The target is a UspA domain protein from Sphingobacteriaceae, possibly one domain of a longer chain: MGNILFNAEFNIGNRTLGGPITVADEQEYLFVNRNTGDDIYFKLKKSENGQWRQTAGATSFSIPQVIIDLVGQQIDDHLGK

The starting design is a 75-residue minibinder: SLEEKAKEVAKRLKNASEKEKEEVYDEVKDFLLKLKKSGKKKDIMSFVLMIAVYSDGSAGDFIDRLMKLAKELQQ

Here is the predicted structure of the unmutated complex.
């Protein structure tokens, strides 16, 4: 069962994506977009080298690394890192 | 690379006239069709999302058109 850490919000062009960040597992998080009706959600984990990477997604396309980085930065900011 | 191409598109859109935006749209459409034909369907929406991120809000209506096209091509 994942706990909601915070609600992330960020812009992609003129779209504001946003929704809950929950804990999926140790150091693994789930983002679900709830703002735009776009079917965008994914799990992400911070690698040993400090880079965030997608570990799972329920979309039919690859989530760009630049979006993974945007969400990962907000998680880092939330945790004080 | 796909990311570098997306940055180039976003740069062209920064101060583009509506006429220039239509030219970019046609070029992006042709590129997305090539991705589909080469079996790289997962890259279609990914490319458009990269353009959207690098455009920084200046071409919102154009980005919406591209996202609609990408959804159609990935089906």
């Amino acid at each position: 069962m994942g706990n909601i850490l915070f609600n992330a919000e960020f812009n992609i062009g003129n779209r504001t994506l946003g929704g809950p960040i929950t804990v999926a597992d140790e150091q693994e998080y789930l983002f679900v977009n709830r703002n735009t009706g776009d079917d965008i959600y994914f799990k992400l984990k911070k690698s040993e080298n400090g880079q965030w990477r997608q570990t799972a997604g329920a979309t039919s396309f690859s989530i760009p690394q630049v979006i993974i980085d945007l969400v990962g930065q907000q998680i880092d900011d939330h945790l004080g890192k | 690379s796909l990311e570098e191409k997306a940055k180039e598109v976003a740069k062209r859109l920064k101060n583009a006239s509506e006429k220039e935006k239509e030219e970019v749209y046609d070029e992006v459409k042709d590129f997305l069709l090539k991705l589909k034909k080469s079996g790289k369907k997962k890259d279609i929406m990914s490319f458009v999302l990269m353009i959207a991120v690098y455009s920084d809000g200046s071409a919102g209506d154009f980005i919406d058109r591209l996202m609609k096209l990408a959804k159609e091509l990935q089906q």

The site on the target combines a hydrophobic patch (Ile12, Ile40, Phe61, Pro64, Val66 and Ile67) with exposed loop backbone at Gly13 and Ser62 and the charges of Arg15 and Asp38. The binder lays helix 3 across the patch, while helix 4 meets the charges.

All structures and binding outcomes here are computed predictions, not laboratory measurements. Each step edits the running best, and residues belong to the binder unless marked as the target's.

## Step 1: M45K

Q: Met45, in helix 3, rests against target Phe61. What does lysine do there?

A: By the model, it makes binding more likely, so M45K is carried forward. Lys45 still meets target Phe61, presumably through its hydrocarbon stem. Lys42 gains a hydrogen bond to the target's Thr59 backbone, while Lys71 loses its salt bridge to target Asp38. That trade does not clearly explain the gain.

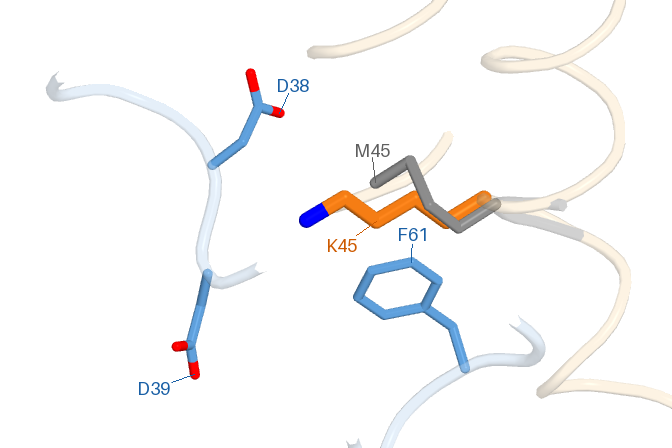
M45K, with the old side chain gray, the new one orange, and target Asp38, Asp39 and Phe61 blue. These views use one predicted model apiece and draw its polar contacts as dashes; the text counts only contacts that most of the models share.

## Step 2: K45W, S46W

Q: Lys45 touches target Phe61, and Ser46 hydrogen-bonds to the target's Ser62 backbone. What if both become tryptophan?

A: The model rates binding much less likely and cannot place the binder reliably. Two large rings may crowd this edge, and serine's hydroxyl is gone.

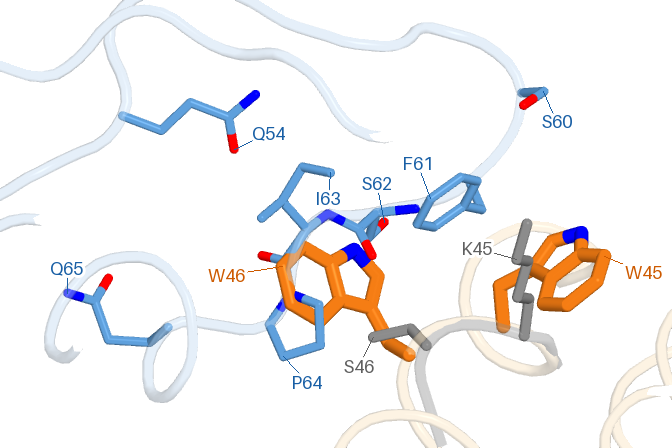
K45W and S46W, overlaid on the earlier pose near target Phe61, Ser62 and Pro64.

## Step 3: K45M, M67L, Q74M

Q: Lys45 meets target Phe61. In helix 4, Met67 grazes target Arg15 and Asp38, and Gln74 hydrogen-bonds to the target's Ser60 backbone. How do three nonpolar replacements fare?

A: This variant is predicted less likely to bind. Met45 keeps target Phe61, Leu67 reaches target Ile12, and Met74 lies against target Ser60 and Phe61. However, Ala52's backbone bond to target Gly13 and Asp64's salt bridge to target Arg15 disappear, perhaps costing more than the added packing returns.

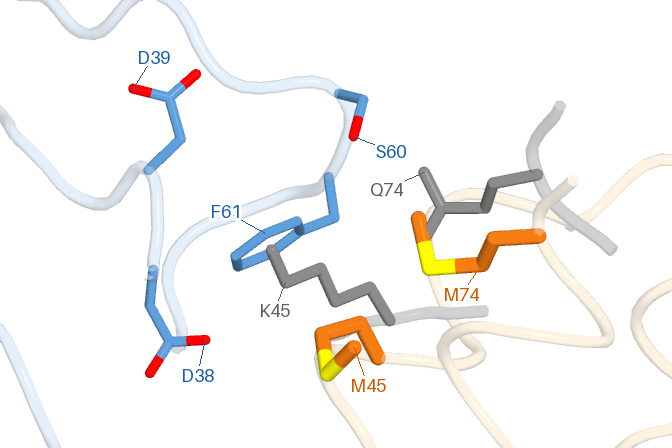
Q74M and K45M beside target Asp38, Ser60 and Phe61.

## Step 4: S46E, V53I

Q: Ser46 bonds to the target's Ser62 backbone, while Val53, further along helix 3, sits among target Ile12, Val66 and Ile67. What happens with glutamate and isoleucine?

A: Binding becomes far less likely in the model, with no dependable arrangement. Both side chains grow, so either could overfill a close contact.

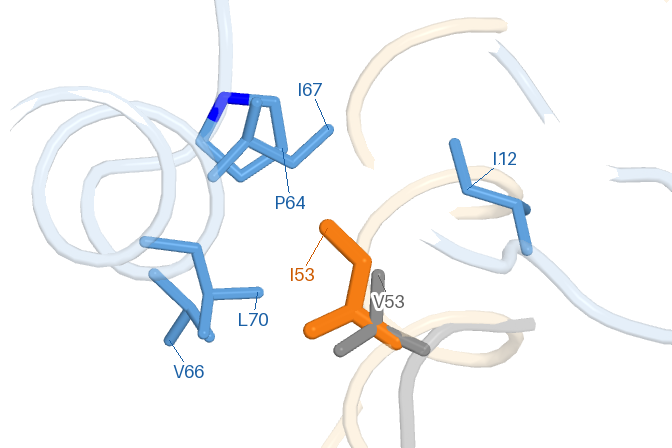
V53I among target Ile12, Val66 and Ile67.

## Step 5: K45L, D64N, K71T

Q: Lys45 contacts target Phe61, Asp64 in helix 4 pairs with target Arg15, and Lys71 has no steady partner. What if all three lose their charge?

A: The design is much less likely to bind, by the model, and its placement is uncertain. Asparagine cannot form the salt bridge, but that is only one possible contributor.

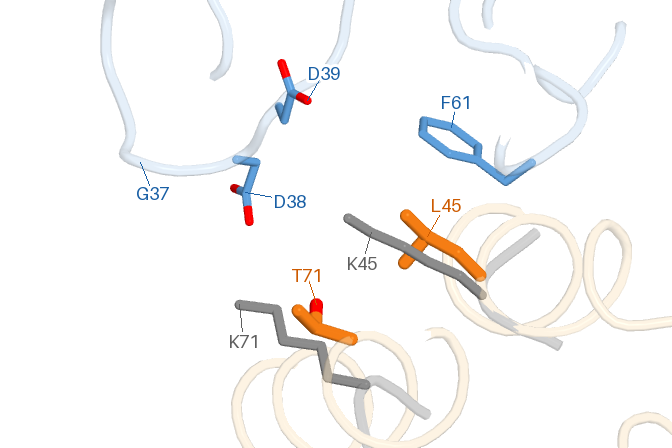
K45L and K71T near target Gly37, Asp38 and Phe61.

## Step 6: L49S, V53E

Q: In helix 3, Leu49 covers target Phe61, Pro64 and Ile67, and Val53 covers target Ile12, Val66 and Ile67. How do polar residues compare?

A: They leave the design far less likely to bind, and the model settles on no clear complex. Serine probably leaves a gap, while glutamate would bring a charge onto an oily surface.

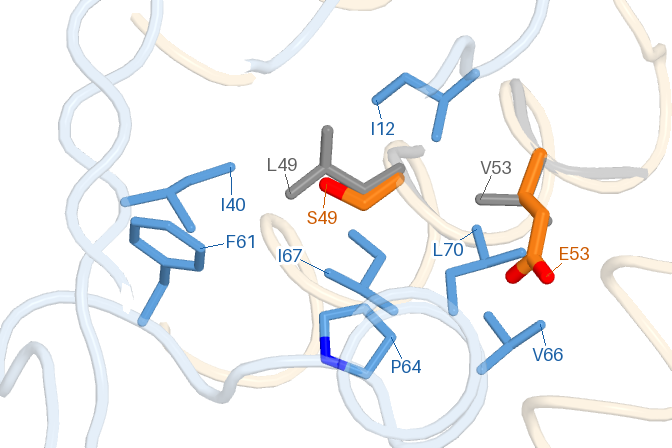
L49S and V53E, overlaid on the earlier pose against target Ile12, Phe61, Val66 and Ile67.

## Step 7: K45L, L49Y, D64Y

Q: Lys45 touches target Phe61, Leu49 touches target Phe61, Pro64 and Ile67, and Asp64 pairs with target Arg15. What do a leucine and two tyrosines bring?

A: The model finds this design more likely to bind, and it becomes the running best. Leu45 keeps target Phe61. Tyr49 spans target Ile12, Asp38, Ile40, Phe61 and Ile67 and hydrogen-bonds to that aspartate. Tyr64 finds no steady partner, and Lys42 releases target Thr59. Tyr49 plausibly drives the gain, its ring suiting the patch and its hydroxyl the polar rim, though no edit is isolated.

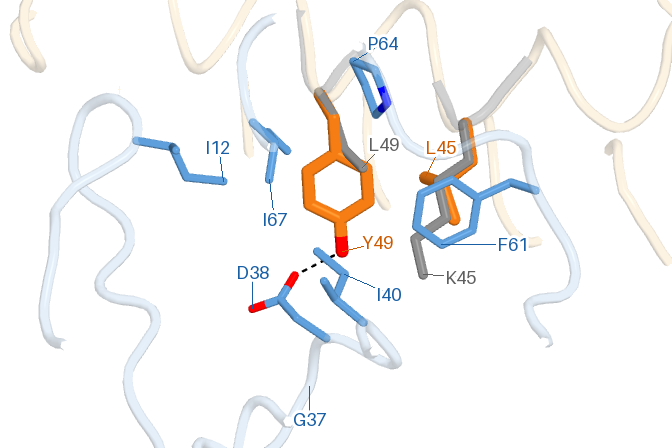
L49Y and K45L with target Ile12, Asp38, Ile40 and Phe61.

## Step 8: S55P, K71R

Q: Loop residue Ser55 brushes target Gly13. Lys71 lies near target Arg15 and bonds to the target's Gly37 backbone. What follows from proline and arginine?

A: Predicted binding is much less likely, with no trustworthy fit. Proline may distort the loop, or arginine may sit poorly beside the target's positive charge.

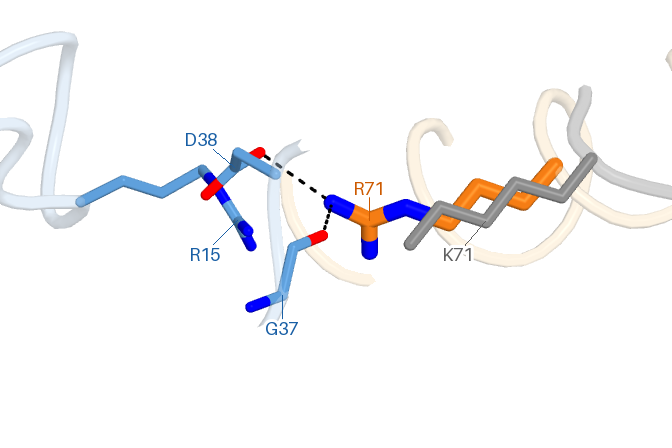
K71R near target Arg15, Gly37 and Asp38.

## Step 9: S55L, G60A

Q: Ser55 skims target Gly13, and Gly60, in helix 4, skims target Asn14. What if both grow?

A: By the model, the variant is far less likely to bind, and its position is unresolved. Such light contacts explain little, though leucine might unsettle the binder's loop.

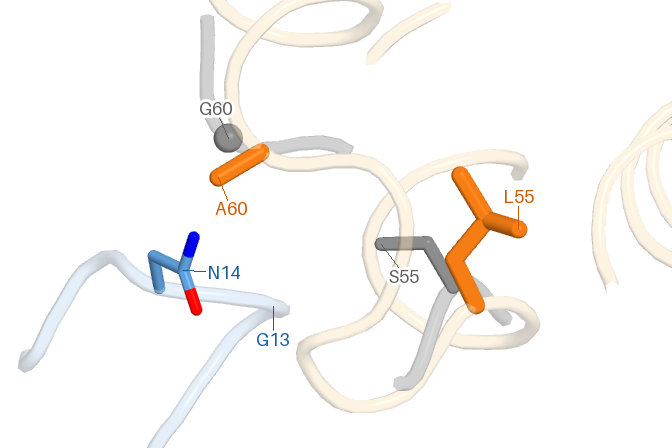
G60A and S55L beside target Gly13 and Asn14.

## Step 10: A52G, Y64D

Q: Ala52, in helix 3, shares a backbone hydrogen bond with target Gly13, while Tyr64 lacks a steady contact. How do glycine and a restored aspartate fare?

A: Together they make binding more likely, by the model, and both are kept. Gly52 retains the backbone bond, and Asp64 regains its salt bridge with target Arg15. That pairing may outweigh the contacts lost between Tyr49 and target Ile67, Met67 and target Arg15, and Lys71 and target Gly37.

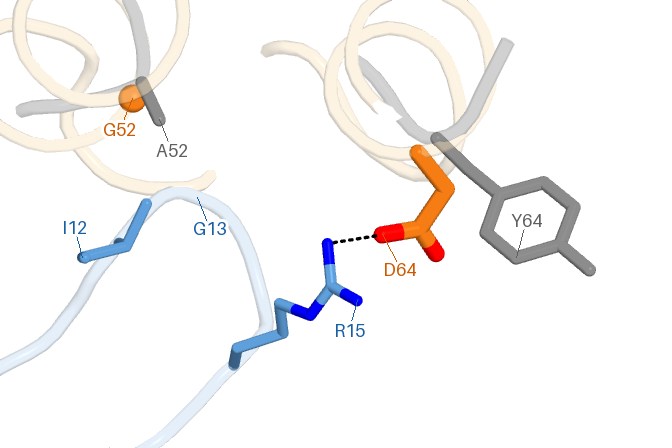
A52G and Y64D with target Ile12, Gly13 and Arg15.

## Step 11: G57V, M67I

Q: In helix 4, Gly57 lightly touches target Gly13 and Asn14, as Met67 does target Ile12 and Arg15. What do branched side chains change?

A: The result is predicted more likely to bind and takes over as the running best. Val57 remains peripheral, Ile67 settles against target Arg15, and Lys71 recovers its salt bridge to target Asp38. The less flexible isoleucine may steady this charged region, although Val57 could also contribute.

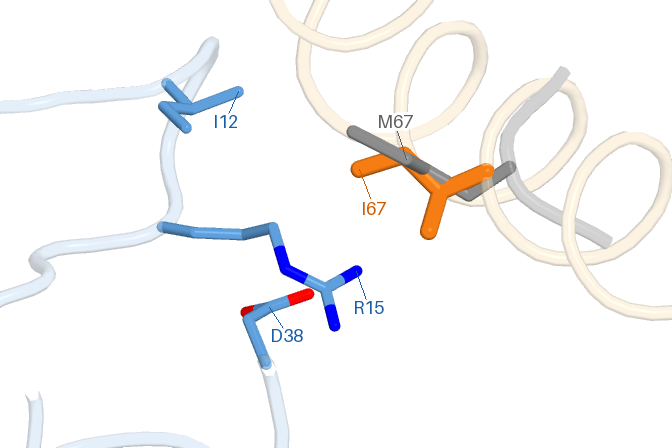
M67I beside target Ile12, Arg15 and Asp38.

## Step 12: Y49G, D61E

Q: Tyr49 contacts target Ile12, Asp38, Ile40 and Phe61, while Asp61, in helix 4, just reaches target Asn14. What happens with glycine and glutamate?

A: The model judges binding much less likely and offers no firm placement. Losing tyrosine's packing and hydrogen bond seems the likelier cause.

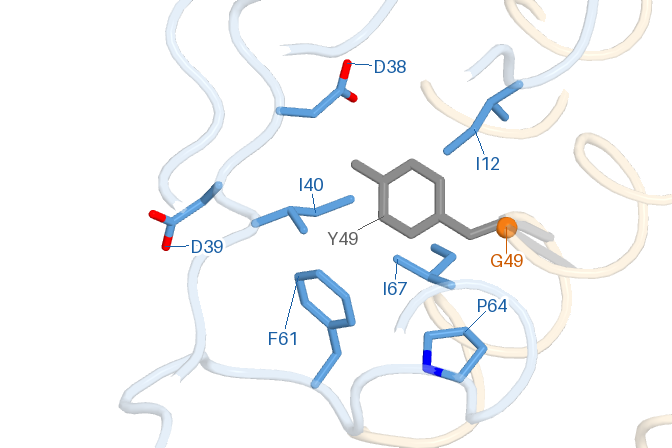
Y49G, overlaid on the earlier pose with target Ile12, Asp38, Ile40 and Phe61.

## Step 13: L45F, G52H, D64V

Q: Leu45 leans on target Phe61, Gly52 bonds to target Gly13, and Asp64 pairs with target Arg15. What about two rings and a valine?

A: This combination is far less likely to bind, by the model, and yields no convincing complex. Histidine may push apart closely paired backbones, while valine forfeits the salt bridge.

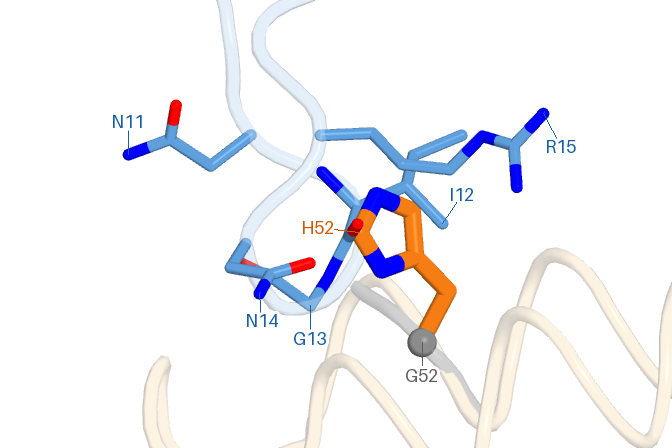
G52H, overlaid on the earlier pose beside target Ile12, Gly13 and Asn14.

## Step 14: Y49Q, V57I

Q: Tyr49 links the patch to target Asp38, and Val57 grazes target Gly13 and Asn14. How do glutamine and isoleucine compare?

A: Modelled binding is much less likely. Gln49 keeps target Ile12 and Phe61 but misses target Asp38 and Ile40, and Ile57 only brushes target Asn14. Gly52's backbone bond, Asp64's salt bridge and Val53's contact with target Ile67 also go, suggesting that tyrosine helps seat the whole binder.

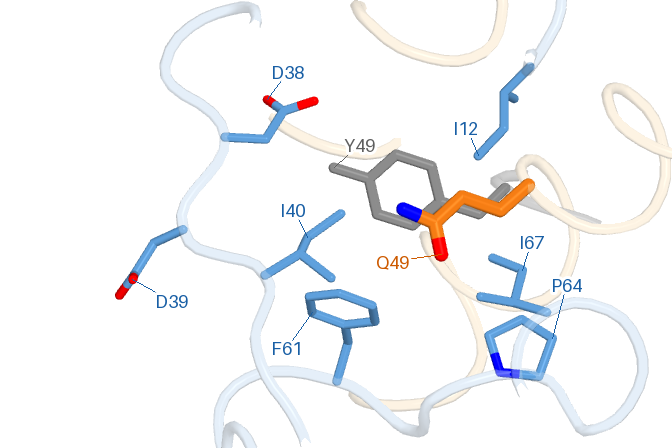
Y49Q among target Ile12, Asp38, Ile40 and Phe61.

## Step 15: L45T, I63R

Q: Leu45 rests on target Phe61, while Ile63, in helix 4, makes faint contact with target Ile12 and Gly13. What do threonine and arginine do?

A: They make binding far less likely in the model, which finds no reliable orientation. Threonine may be too short to cover the ring, and arginine could disturb the binder's own packing.

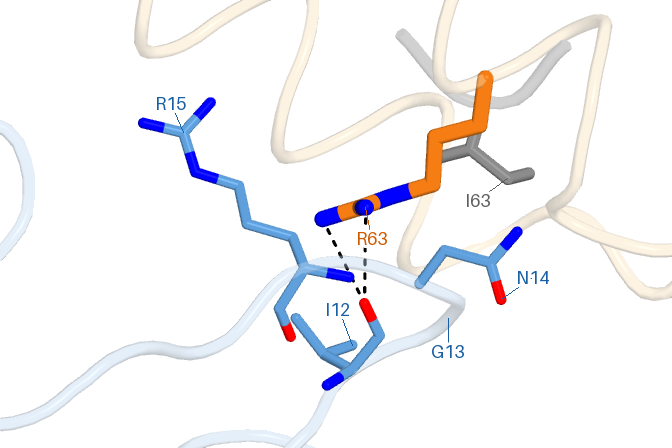
I63R near target Ile12, Gly13 and Arg15.

## Step 16: G52A, V53S, G60D

Q: Gly52 bonds to target Gly13, Val53 nestles among target Ile12, Val66 and Ile67, and Gly60 skims target Gly13 and Asn14. What comes of alanine, serine and aspartate?

A: The design is less likely to bind, by the model. Ala52 keeps the backbone bond and Asp60 hydrogen-bonds to target Asn14, but Ser53 holds only target Val66. Ile67 also loses target Arg15, and Lys71 loses target Asp38. The new bond apparently cannot repay these losses.

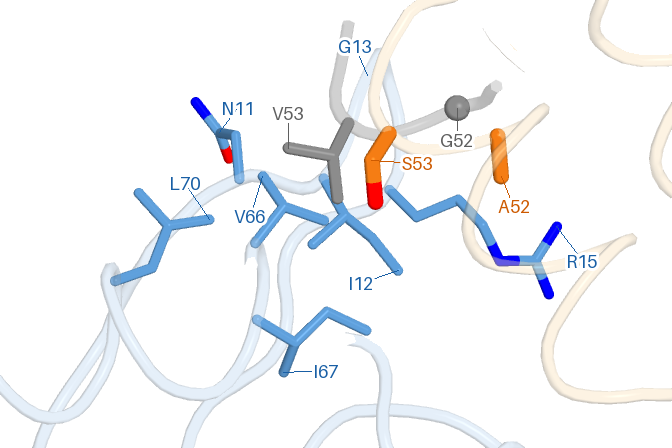
V53S and G52A with target Ile12, Gly13, Val66 and Ile67.

## Step 17: K42Y, V53D, D64Q

Q: Lys42, in helix 3, touches target Phe61 and shares a backbone bond with target Ser62. Val53 sits on the patch, and Asp64 pairs with target Arg15. What if all three change?

A: Binding is predicted to be much less likely, with no well-defined complex. Placing aspartate against hydrophobic residues is a plausible cause, though the other edits may add to it.

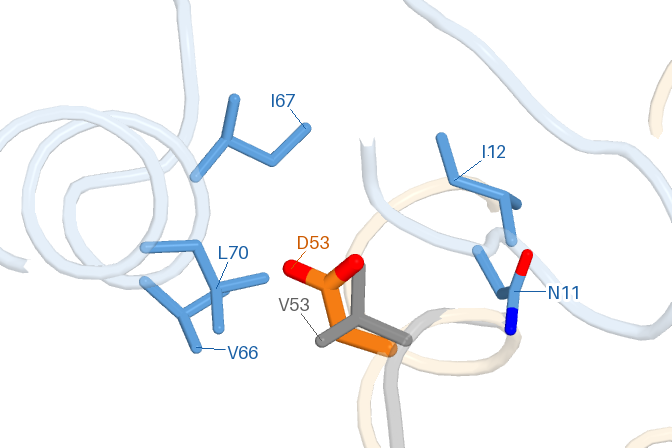
V53D, overlaid on the earlier pose against target Ile12, Val66 and Ile67.

## What this target wants

The overall best comes from step 11 and carries M45L, L49Y, A52G, G57V and M67I: SLEEKAKEVAKRLKNASEKEKEEVYDEVKDFLLKLKKSGKKKDILSFVYMIGVYSDVSAGDFIDRLIKLAKELQQ

By the model, it is far more likely to bind than the starting design, and its interface is confidently predicted.

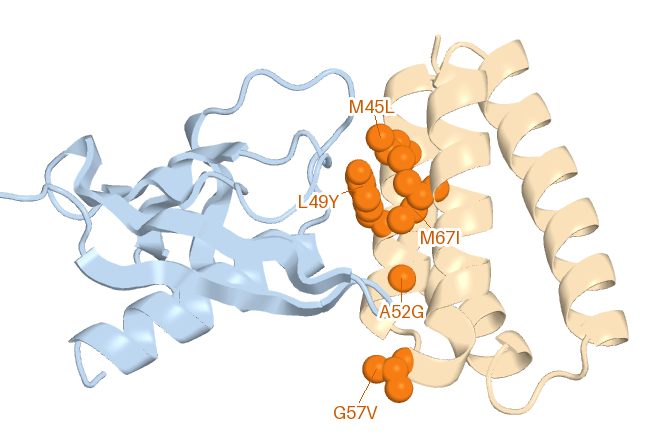
The final complex, with the target pale blue, the binder pale orange and side chains that differ from the start as orange spheres.

The predictions favor a helix 3 that covers the hydrophobic patch. Tyr49 offers a ring for packing and a hydroxyl for target Asp38, while compact, nonpolar Val53 fits target Ile12, Val66 and Ile67. Position 45 suits leucine or lysine's long stem against target Phe61, and Met50 and Tyr54 cover target Pro64 and Val66.

Hydrogen bonds to the target's backbone flank this patch. Lys42 and Ser46 hold target Ser62, and a small residue at 52, glycine or alanine, holds target Gly13. On helix 4, the model prefers Asp64 and Ile67 against target Arg15 and Lys71 opposite target Asp38, although neither salt bridge is indispensable.

The predictions disfavor polar or charged residues at 53, small or flexible polar ones at 49, bulk at 46 or 52, and replacing loop residue Ser55. Each of these edits comes with others, so the cautions are patterns across designs rather than isolated effects.